The target is translation initiation factor IF-1.

Target sequence: MAKQDMIELDGVVVDTLPNAAFKVKLENGHEILAHVSGKIRMHHIRILPGDRVTVEISPYDLTRGRITFRRK

Starting antibody Fv, numbered sequentially along each chain: VH: QVQLVQSGAEMKKPGSSVKVSCKASGGTLIIFRIDWVRQAPGQGLEWMGGIIILFDDIKYAEKFQGRLTITADRATNTAYMELSSLRFEDTAIYYCARMIVFRVRNHDDDYWGQGTLVTVSS VL: DIVMTQSPLSLPVTPGEPASISCRSNQSEAPNGLRPKRNWYLQRPGQSPQVLIYFDSNRAPGVPDRFSGSGSGTDFTLKISRVEAEDVGVYYCMQYLEGIITFGPGTKVDIK

Backbone model:
């Protein structure tokens, strides 16, 4: 597996957590902790429970992800 | 270049089981979803089930729930399916496939094995 | 259960002319609002299937630009701008939703 082999899964935000973290239920049924990407912050996009998101996950840490896109 | 190579054709009796292997070369299966799809003679494609090996996330089509077992061996880069309680209508070509159903960065390719003919007859 | 239909089921074509295949699913999103992923496959005689279009409209590597895909909601379409002899085979639409894959019944494309 190459270092840049990132997995992108869609999911739904279940809850907000301290320190701008979010609990996301992925399309495969797993829940992960996710933080927003710099692009999300730069565009002032708010992430709320129920929002549909794309989460980028490293194959080396399946417990954490990065929210890179919010679907309207 | 990724290649999926499946085990050879099988002749089986009703009530028995068959196990089909799918070994990848030229790339890992582990971070991808691997699916099993069969095709009976003269018929269309029928999805049976799939696995995301890294997550150990397995899904079965309802029709095959209870008869189908999907496994993988990370050390050998090989996925398996086992179909039990075989019937005459299970005669088909069985394909494994690495299908594009979610993105893995820098990987936009779909790969199918060559197919494994399983014939169920008395 | 997700049901996929294709139209037409048989499509005789003349090389150089356009062709269009439609697919309809009875479900356009999961209860939680996630949307399906939708692909088109070609199976040439005696061969394994190959993807032509993934995620509605993206051409797979090596697929000629005469193939295009589009769709919204429950309906999606594969178009071939100018059919060539090598395009004969059976075309399947596919939907992926919450880990479940469903194939359409197939459209057999043959030269007239």
């Amino acid at each position: 597996m190459a270092k840049q082999d990132m997995i992108e899964l869609d999911g739904v935000v279940v809850d907000t957590l301290p320190n701008a973290a979010f609990k996301v239920k992925l399309e495969n049924g797993h829940e992960i902790l996710a933080h927003v990407s710099g692009k999300i912050r730069m565009h002032h996009i708010r992430i709320l429970p129920g929002d549909r998101v794309t989460v980028e996950i490293s194959p080396y840490d399946l417990t954490r992800g990065r929210i890179t896109f919010r679907r309207k | 270049q990724v290649q999926l190579v499946q085990s050879g054709a099988e002749m089986k009796k009703p009530g028995s089981s068959v196990k089909v292997s799918c070994k990848a070369s030229g790339g890992t299966l582990i971070i991808f979803r691997i699916d099993w799809v069969r095709q009976a003679p003269g018929q269309g494609l029928e999805w049976m089930g799939g696995i995301i090996i890294l997550f150990d996330d397995i899904k079965y089509a309802e029709k095959f729930q209870g008869r189908l077992t999907i496994t993988a061996d990370r050390a050998t880069n090989t996925a398996y399916m086992e179909l039990s309680s075989l019937r005459f209508e299970d005669t088909a070509i069985y394909y494994c496939a690495r299908m594009i159903v979610f993105r893995v960065r820098n990987h936009d390719d779909d790969y199918w094995g060559q197919g494994t003919l399983v014939t169920v007859s008395s | 259960d997700i049901v996929m239909t294709q139209s037409p089921l048989s499509l005789p074509v003349t090389p150089g002319e356009p062709a269009s295949i439609s697919c309809r699913s009875n479900q356009s999103e999961a209860p939680n609002g996630l949307r399906p992923k939708r692909n088109w496959y070609l199976q040439r005689p005696g061969q394994s299937p190959q993807v032509l279009i993934y995620f509605d409209s993206n051409r797979a590597p090596g697929v000629p630009d005469r193939f295009s895909g589009s769709g919204s909601g429950t309906d999606f379409t594969l178009k071939i701008s100018r059919v060539e002899a090598e395009d004969v085979g059976v075309y399947y639409c596919m939907q992926y939703l919450e880990g479940i894959i469903t194939f359409g019944p197939g459209t057999k494309v043959d030269i007239k």

All structures and binding outcomes described here are computed predictions, not measurements.

The first trial puts methionine in place of light-chain Gly99, a CDR-L3 residue with no consistent target contact. The variant is predicted to bind better and becomes the current lead. Methionine rests against target Asn28, and heavy-chain Asp57 gains hydrogen bonds to target Asn28 and His30. The added side chain probably fills space that glycine leaves empty.

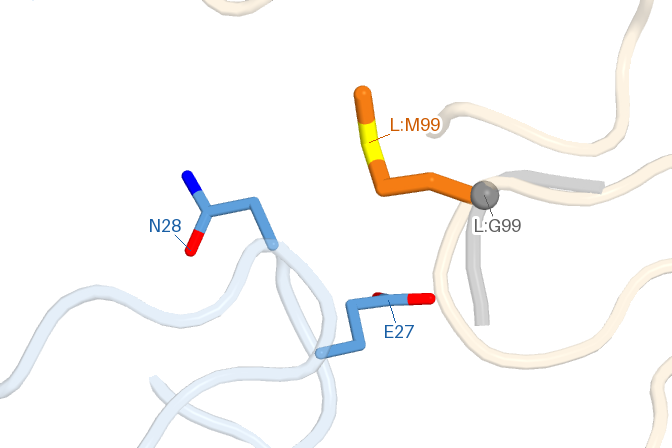
Methionine (orange) in place of light-chain Gly99 (gray), with target Glu27 and Asn28 (blue). The close-ups each come from a single predicted structure, whose polar contacts are dashed; the text counts only contacts that most of the models share.

Leucine in place of heavy-chain Phe55 removes a CDR-H2 ring that touches target Ile7, Leu9 and Leu62. The replacement is predicted to be binding-neutral and is not kept. Of those three contacts, leucine retains only Leu62, suggesting that a smaller hydrophobic group can suffice here.

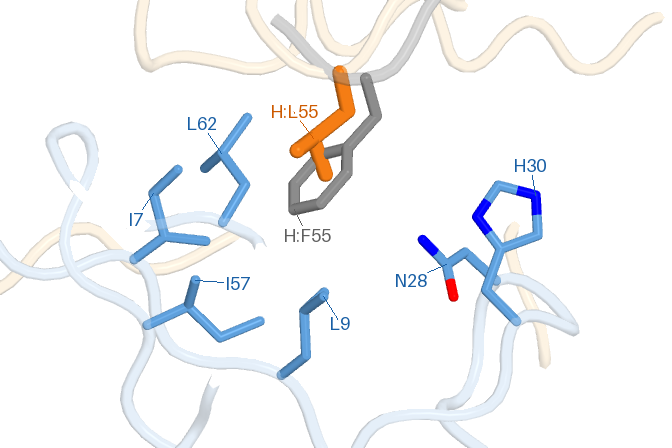
Leucine in place of heavy-chain Phe55, with target Ile7, Leu9 and Leu62.

Lysine in place of heavy-chain Phe102 alters a CDR-H3 residue lying against target Ile7 and Leu9. In silico, this should lower affinity sharply, and the current lead stands. Lysine touches Leu9 but loses Ile7, and its charge is probably poorly accommodated on this hydrophobic surface.

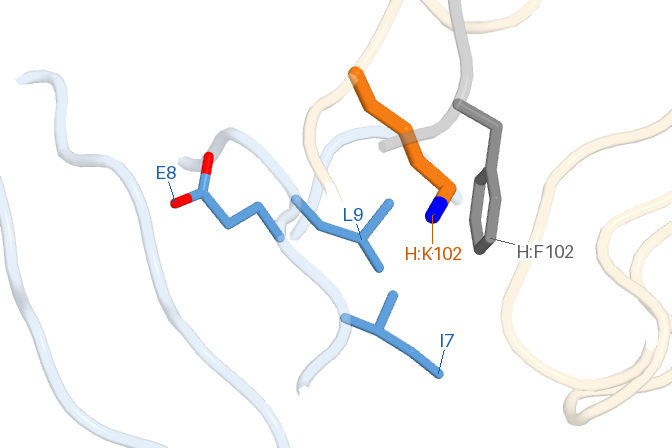
Lysine in place of heavy-chain Phe102, with target Ile7, Glu8 and Leu9.

The next trial combines leucine in place of heavy-chain Ile52, leucine in place of light-chain Gly33 and phenylalanine in place of light-chain Leu34. Ile52 grazes target Asn28, the Gly33 backbone hydrogen-bonds to target Arg52, and Leu34 covers target Asp10, Gly11, Val12 and Glu27. Predicted binding is essentially unaffected, and the set is not retained. Those contacts persist, while Leu33 adds target Val12 and Phe34 adds target Leu26. Losses elsewhere, including a hydrogen bond from light-chain Tyr96 to target Glu27, may offset the additions.

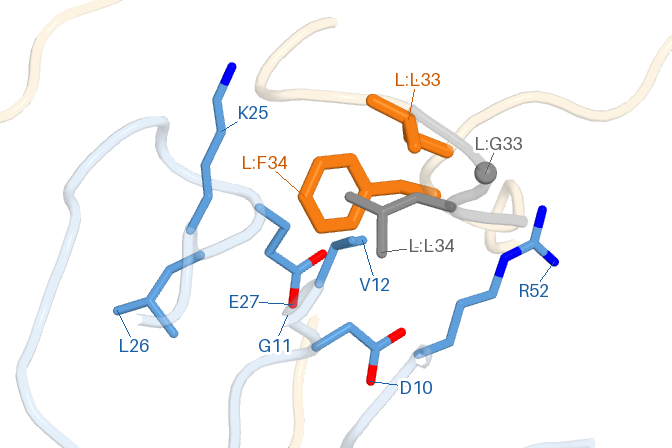
Phenylalanine and leucine in place of light-chain Leu34 and Gly33, respectively, with target Val12, Leu26 and Arg52.

Tryptophan in place of heavy-chain Phe55 enlarges the ring facing target Ile7, Leu9 and Leu62. The variant is expected to bind about as well as the current lead, which stays. Tryptophan keeps these contacts and also reaches target His30 and Ile57, so the site appears to have room for extra bulk without rewarding it.

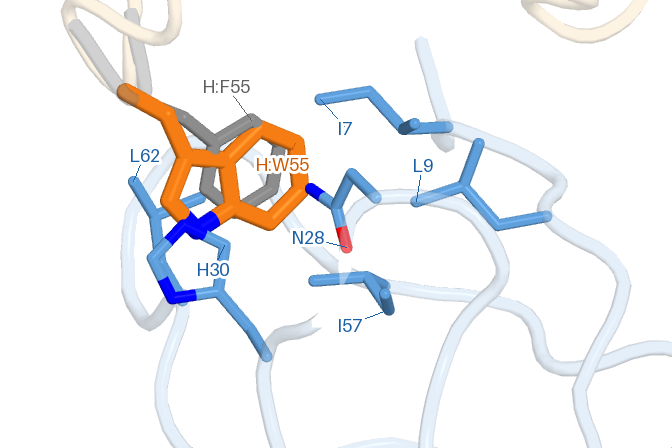
Tryptophan in place of heavy-chain Phe55, with target Ile7, Leu9, His30, Ile57 and Leu62.

Tyrosine in place of heavy-chain Arg105 is tested with threonine in place of light-chain Leu34 and tyrosine in place of light-chain Glu98. Arg105 forms a backbone hydrogen bond with target Met6 and salt bridges with target Glu8 and Glu56. Leu34 covers target Asp10 through Val12 and Glu27, which Glu98 also brushes. The combination is a predicted loss for binding and is dropped. Tyr105 keeps the backbone bond but trades the salt bridges for hydrogen bonds, Thr34 holds only target Gly11, and Tyr98 makes glancing contacts. Lost charge pairing or reduced packing could be responsible, but the trial does not separate them.

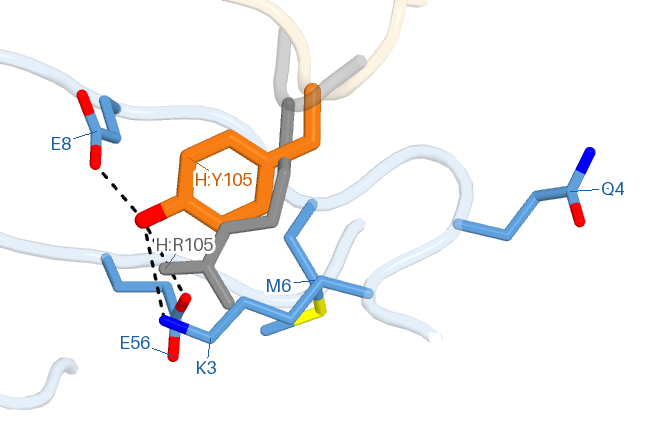
Tyrosine in place of heavy-chain Arg105, with target Lys3, Met6, Glu8 and Glu56.

Arginine in place of light-chain Asn32 lengthens a CDR-L1 residue that only skims target Val12. In silico, this should leave affinity about the same, and it is not adopted. Arginine lies against the similarly charged target Lys25, while light-chain Glu29 gains a salt bridge with target Arg52. Repulsion and attraction may roughly cancel.

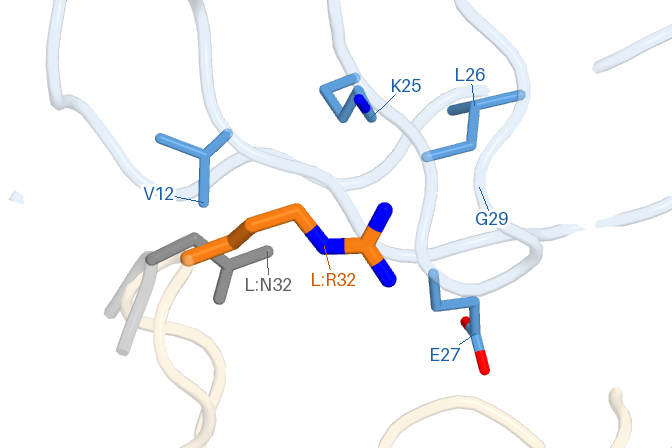
Arginine in place of light-chain Asn32, with target Val12 and Lys25.

Phenylalanine in place of heavy-chain Ile52 introduces a ring at a CDR-H2 position in marginal contact with target Asn28. Predicted binding improves, and this variant becomes the current lead. The ring meets target Leu9, and neighboring heavy-chain Phe55 exchanges its contact with target Ile7 for one with His30. Phenylalanine probably reaches hydrophobic surface that isoleucine and leucine miss.

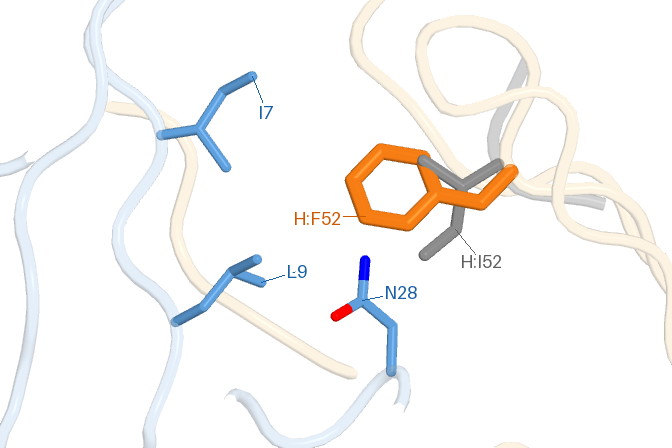
Phenylalanine in place of heavy-chain Ile52, with target Ile7, Leu9 and Asn28.

Three heavy-chain replacements follow together: glutamate in place of Arg33, threonine in place of Asp57 and glutamate in place of Asp110. Only Asp57 consistently touches the target, hydrogen-bonding to its Asn28 and His30. The variant is predicted to bind better, and all three enter the current lead. Thr57 gives up His30 but both bonds to and rests against Asn28, while heavy-chain Phe52 and Phe55 gain target Asn28 and Ile57, respectively. Neither glutamate makes a lasting contact. A closer CDR-H2 fit is plausible, although no single replacement can be credited.

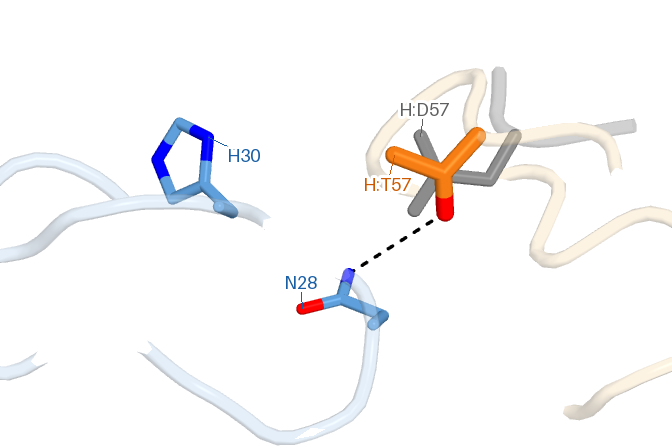
Threonine in place of heavy-chain Asp57, with target Asn28 and His30.

Asparagine in place of heavy-chain Thr57 changes the polar group bonded to target Asn28. The replacement is computed to be binding-neutral, and threonine stays. Asparagine reproduces both the hydrogen bond and the packing, which likely explains the similar result.

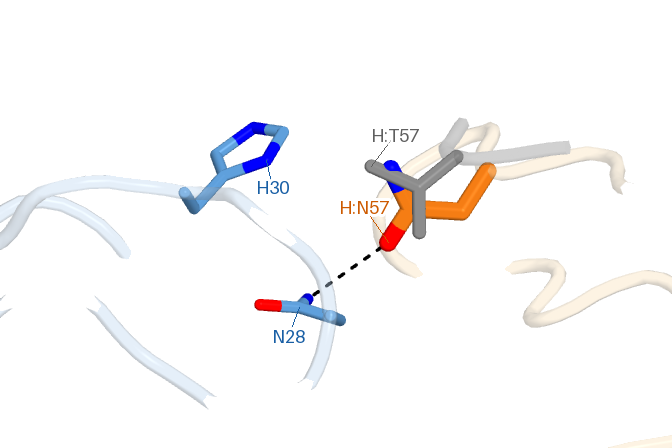
Asparagine in place of heavy-chain Thr57, with target Asn28 and His30.

Another trial joins isoleucine in place of heavy-chain Asn106, arginine in place of light-chain Glu29 and leucine in place of light-chain Tyr96. Glu29 forms a salt bridge with target Arg52, whereas Asn106 and Tyr96 merely brush target Gln4 and Glu27, respectively. In silico, the set should lower affinity greatly, and it is discarded. Arg29 brings positive charge near Arg52, the other two new residues make little or no contact, and heavy-chain Thr57 loses its hydrogen bond. The charge reversal is a likely contributor but is not tested alone.

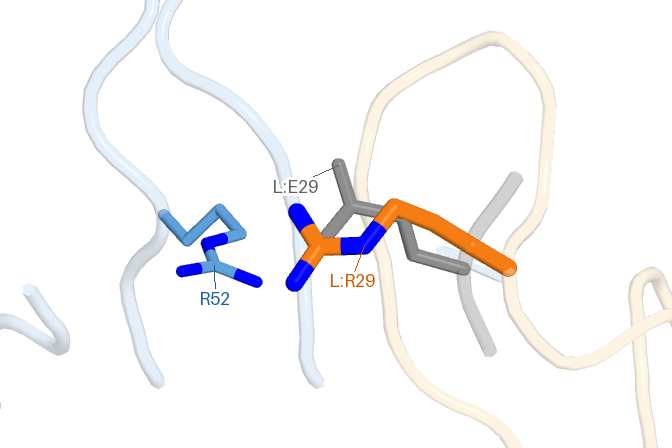
Arginine in place of light-chain Glu29, with target Arg52.

Tyrosine in place of light-chain Arg35 removes a CDR-L1 positive charge lying against target Arg52. Modelled binding is largely unaffected, and the current lead is unchanged. Tyrosine hydrogen-bonds to Arg52 and lies against both it and target Arg71. These seemingly favorable contacts do not explain the lack of a gain.

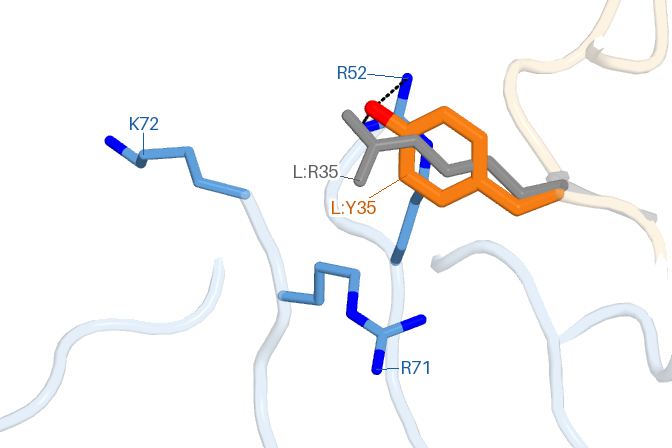
Tyrosine in place of light-chain Arg35, with target Arg52, Arg71 and Lys72.

Tyrosine in place of heavy-chain Phe52 is combined with leucine in place of heavy-chain Phe55 and aspartate in place of light-chain Glu29. Phe52 now touches target Ile7, Leu9 and Asn28, Phe55 touches target Leu9, His30, Ile57 and Leu62, and Glu29 pairs with target Arg52. The variant is predicted to bind far worse and is set aside. Tyr52 only grazes its partners, Leu55 loses Leu9 and Ile57, and the shorter Asp29 loses the salt bridge. Leucine alone is tolerated at position 55 in an earlier lead, so the cost may lie in the other replacements or in its changed surroundings.

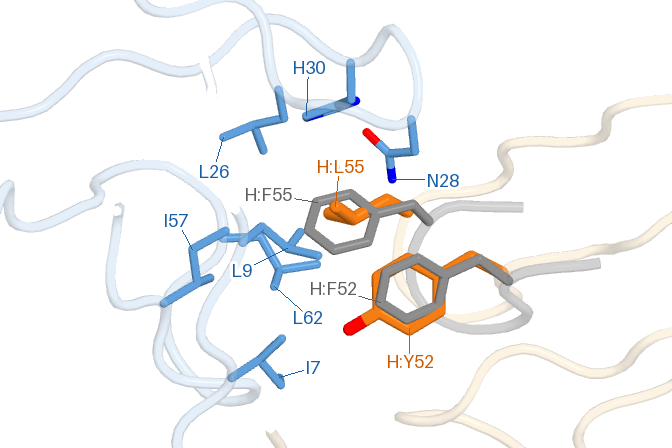
Leucine and tyrosine in place of heavy-chain Phe55 and Phe52, respectively, with target Ile7, Leu9, Asn28, His30, Ile57 and Leu62.

Methionine in place of heavy-chain Phe102 substitutes a flexible hydrophobic chain for the ring on target Ile7 and Leu9. This is a predicted loss for binding, and phenylalanine stays. Like lysine, methionine keeps Leu9 and loses Ile7, suggesting that the ring's breadth matters as well as its nonpolar character.

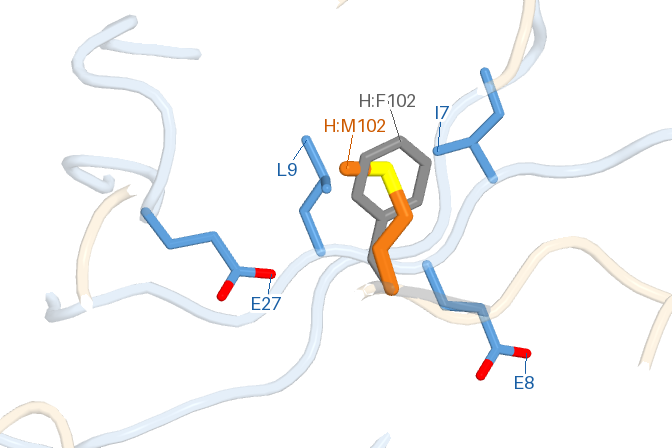
Methionine in place of heavy-chain Phe102, with target Ile7 and Leu9.

Histidine in place of light-chain Leu34 puts a polar ring where leucine covers target Asp10, Gly11, Val12 and Glu27. In silico, this should lower affinity, and it is not kept. Histidine gains target Leu26 and a hydrogen bond to the target Lys25 backbone but loses Asp10, and heavy-chain Phe55 and Thr57 each lose an interaction. The new bond apparently fails to compensate for poorer nonpolar packing.

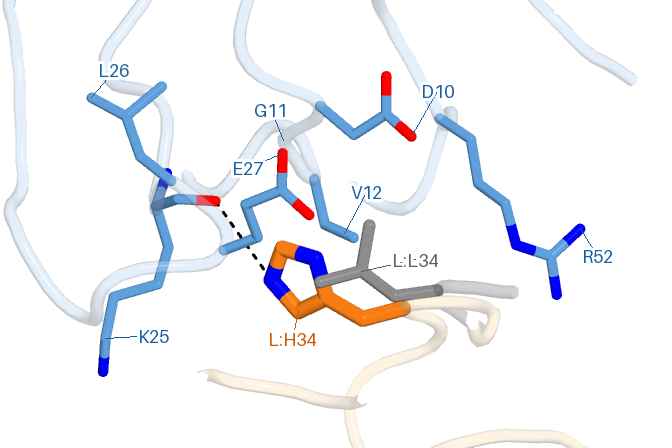
Histidine in place of light-chain Leu34, with target Asp10, Gly11, Val12, Lys25, Leu26 and Glu27.

Serine in place of heavy-chain Asn106 shortens a CDR-H3 residue that scarcely reaches target Gln4. Predicted binding is about the same, and asparagine remains. Serine has no persistent target contact, although heavy-chain Val104 gains one with target Asp5. The side chain at position 106 probably contributes little.

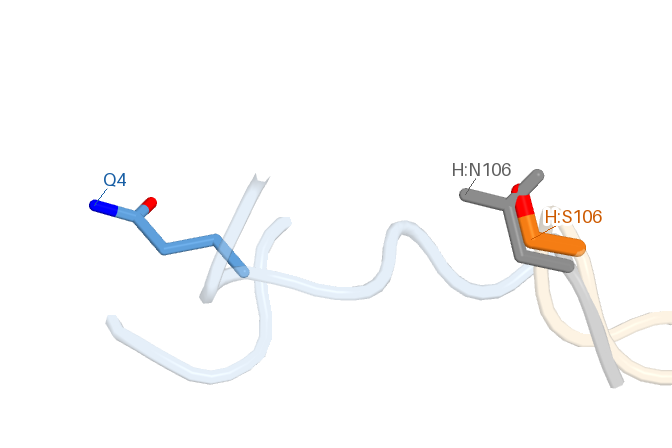
Serine in place of heavy-chain Asn106, with target Gln4.

Asparagine in place of heavy-chain Phe55 puts a small amide where the ring meets target Leu9, His30, Ile57 and Leu62. The variant is predicted to bind far worse and is not carried forward. Asparagine makes only faint contacts, heavy-chain Phe52 loses target Leu9 and Asn28, and heavy-chain Thr57 loses its hydrogen bond. Since leucine and tryptophan are each tolerated in an earlier lead, hydrophobic bulk here probably supports the surrounding loop.

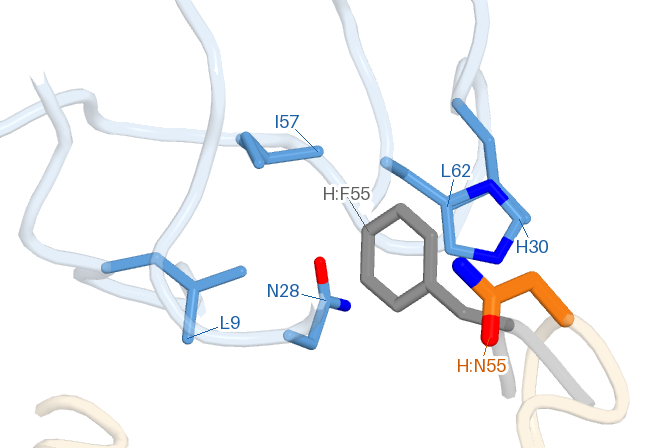
Asparagine in place of heavy-chain Phe55, with target Leu9, Asn28, His30, Ile57 and Leu62.

The best design overall carries light-chain Met99 and heavy-chain Glu33, Phe52, Thr57 and Glu110. It is predicted to bind far better than the starting antibody, and its interface is modelled with confidence.

Final sequence: VH: QVQLVQSGAEMKKPGSSVKVSCKASGGTLIIFEIDWVRQAPGQGLEWMGGIFILFDTIKYAEKFQGRLTITADRATNTAYMELSSLRFEDTAIYYCARMIVFRVRNHDDEYWGQGTLVTVSS VL: DIVMTQSPLSLPVTPGEPASISCRSNQSEAPNGLRPKRNWYLQRPGQSPQVLIYFDSNRAPGVPDRFSGSGSGTDFTLKISRVEAEDVGVYYCMQYLEMIITFGPGTKVDIK

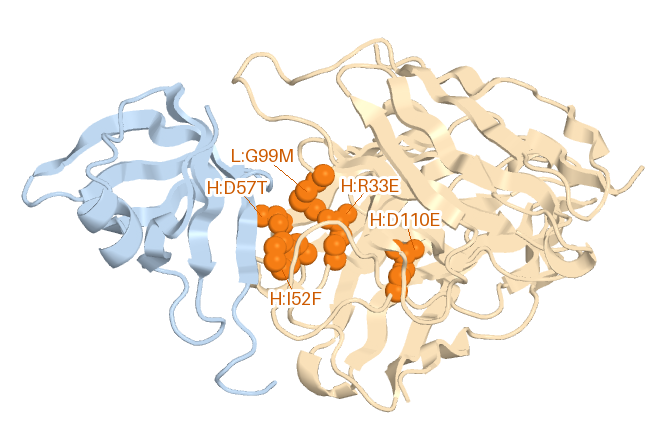
The whole final complex, with the target pale blue, the binder pale orange and side chains that differ from the start as orange spheres.

The predictions favor a binder that covers the hydrophobic surface around target Ile7, Leu9, Ile57 and Leu62, using phenylalanine at heavy-chain positions 52 and 102 and a sizeable nonpolar residue at 55. Beside it, target Asn28 is best served by light-chain Met99 and a small hydrogen-bonding residue, threonine or asparagine, at heavy-chain position 57. Light-chain position 34 suits a hydrophobic side chain over target Asp10 through Val12. The salt bridges from heavy-chain Arg105 to target Glu56 and from light-chain Glu29 to target Arg52 appear worth keeping, though that evidence comes from combined replacements. Backbone hydrogen bonds from heavy-chain Arg103 and Arg105 to target Glu8 and Met6 are present in both the starting and final designs.

The predictions disfavor charged or polar side chains at the hydrophobic positions, loss of the ring at heavy-chain position 102 and, less certainly, positive charge at light-chain position 29. Extra bulk or additional contacts at already occupied sites do not by themselves raise predicted affinity.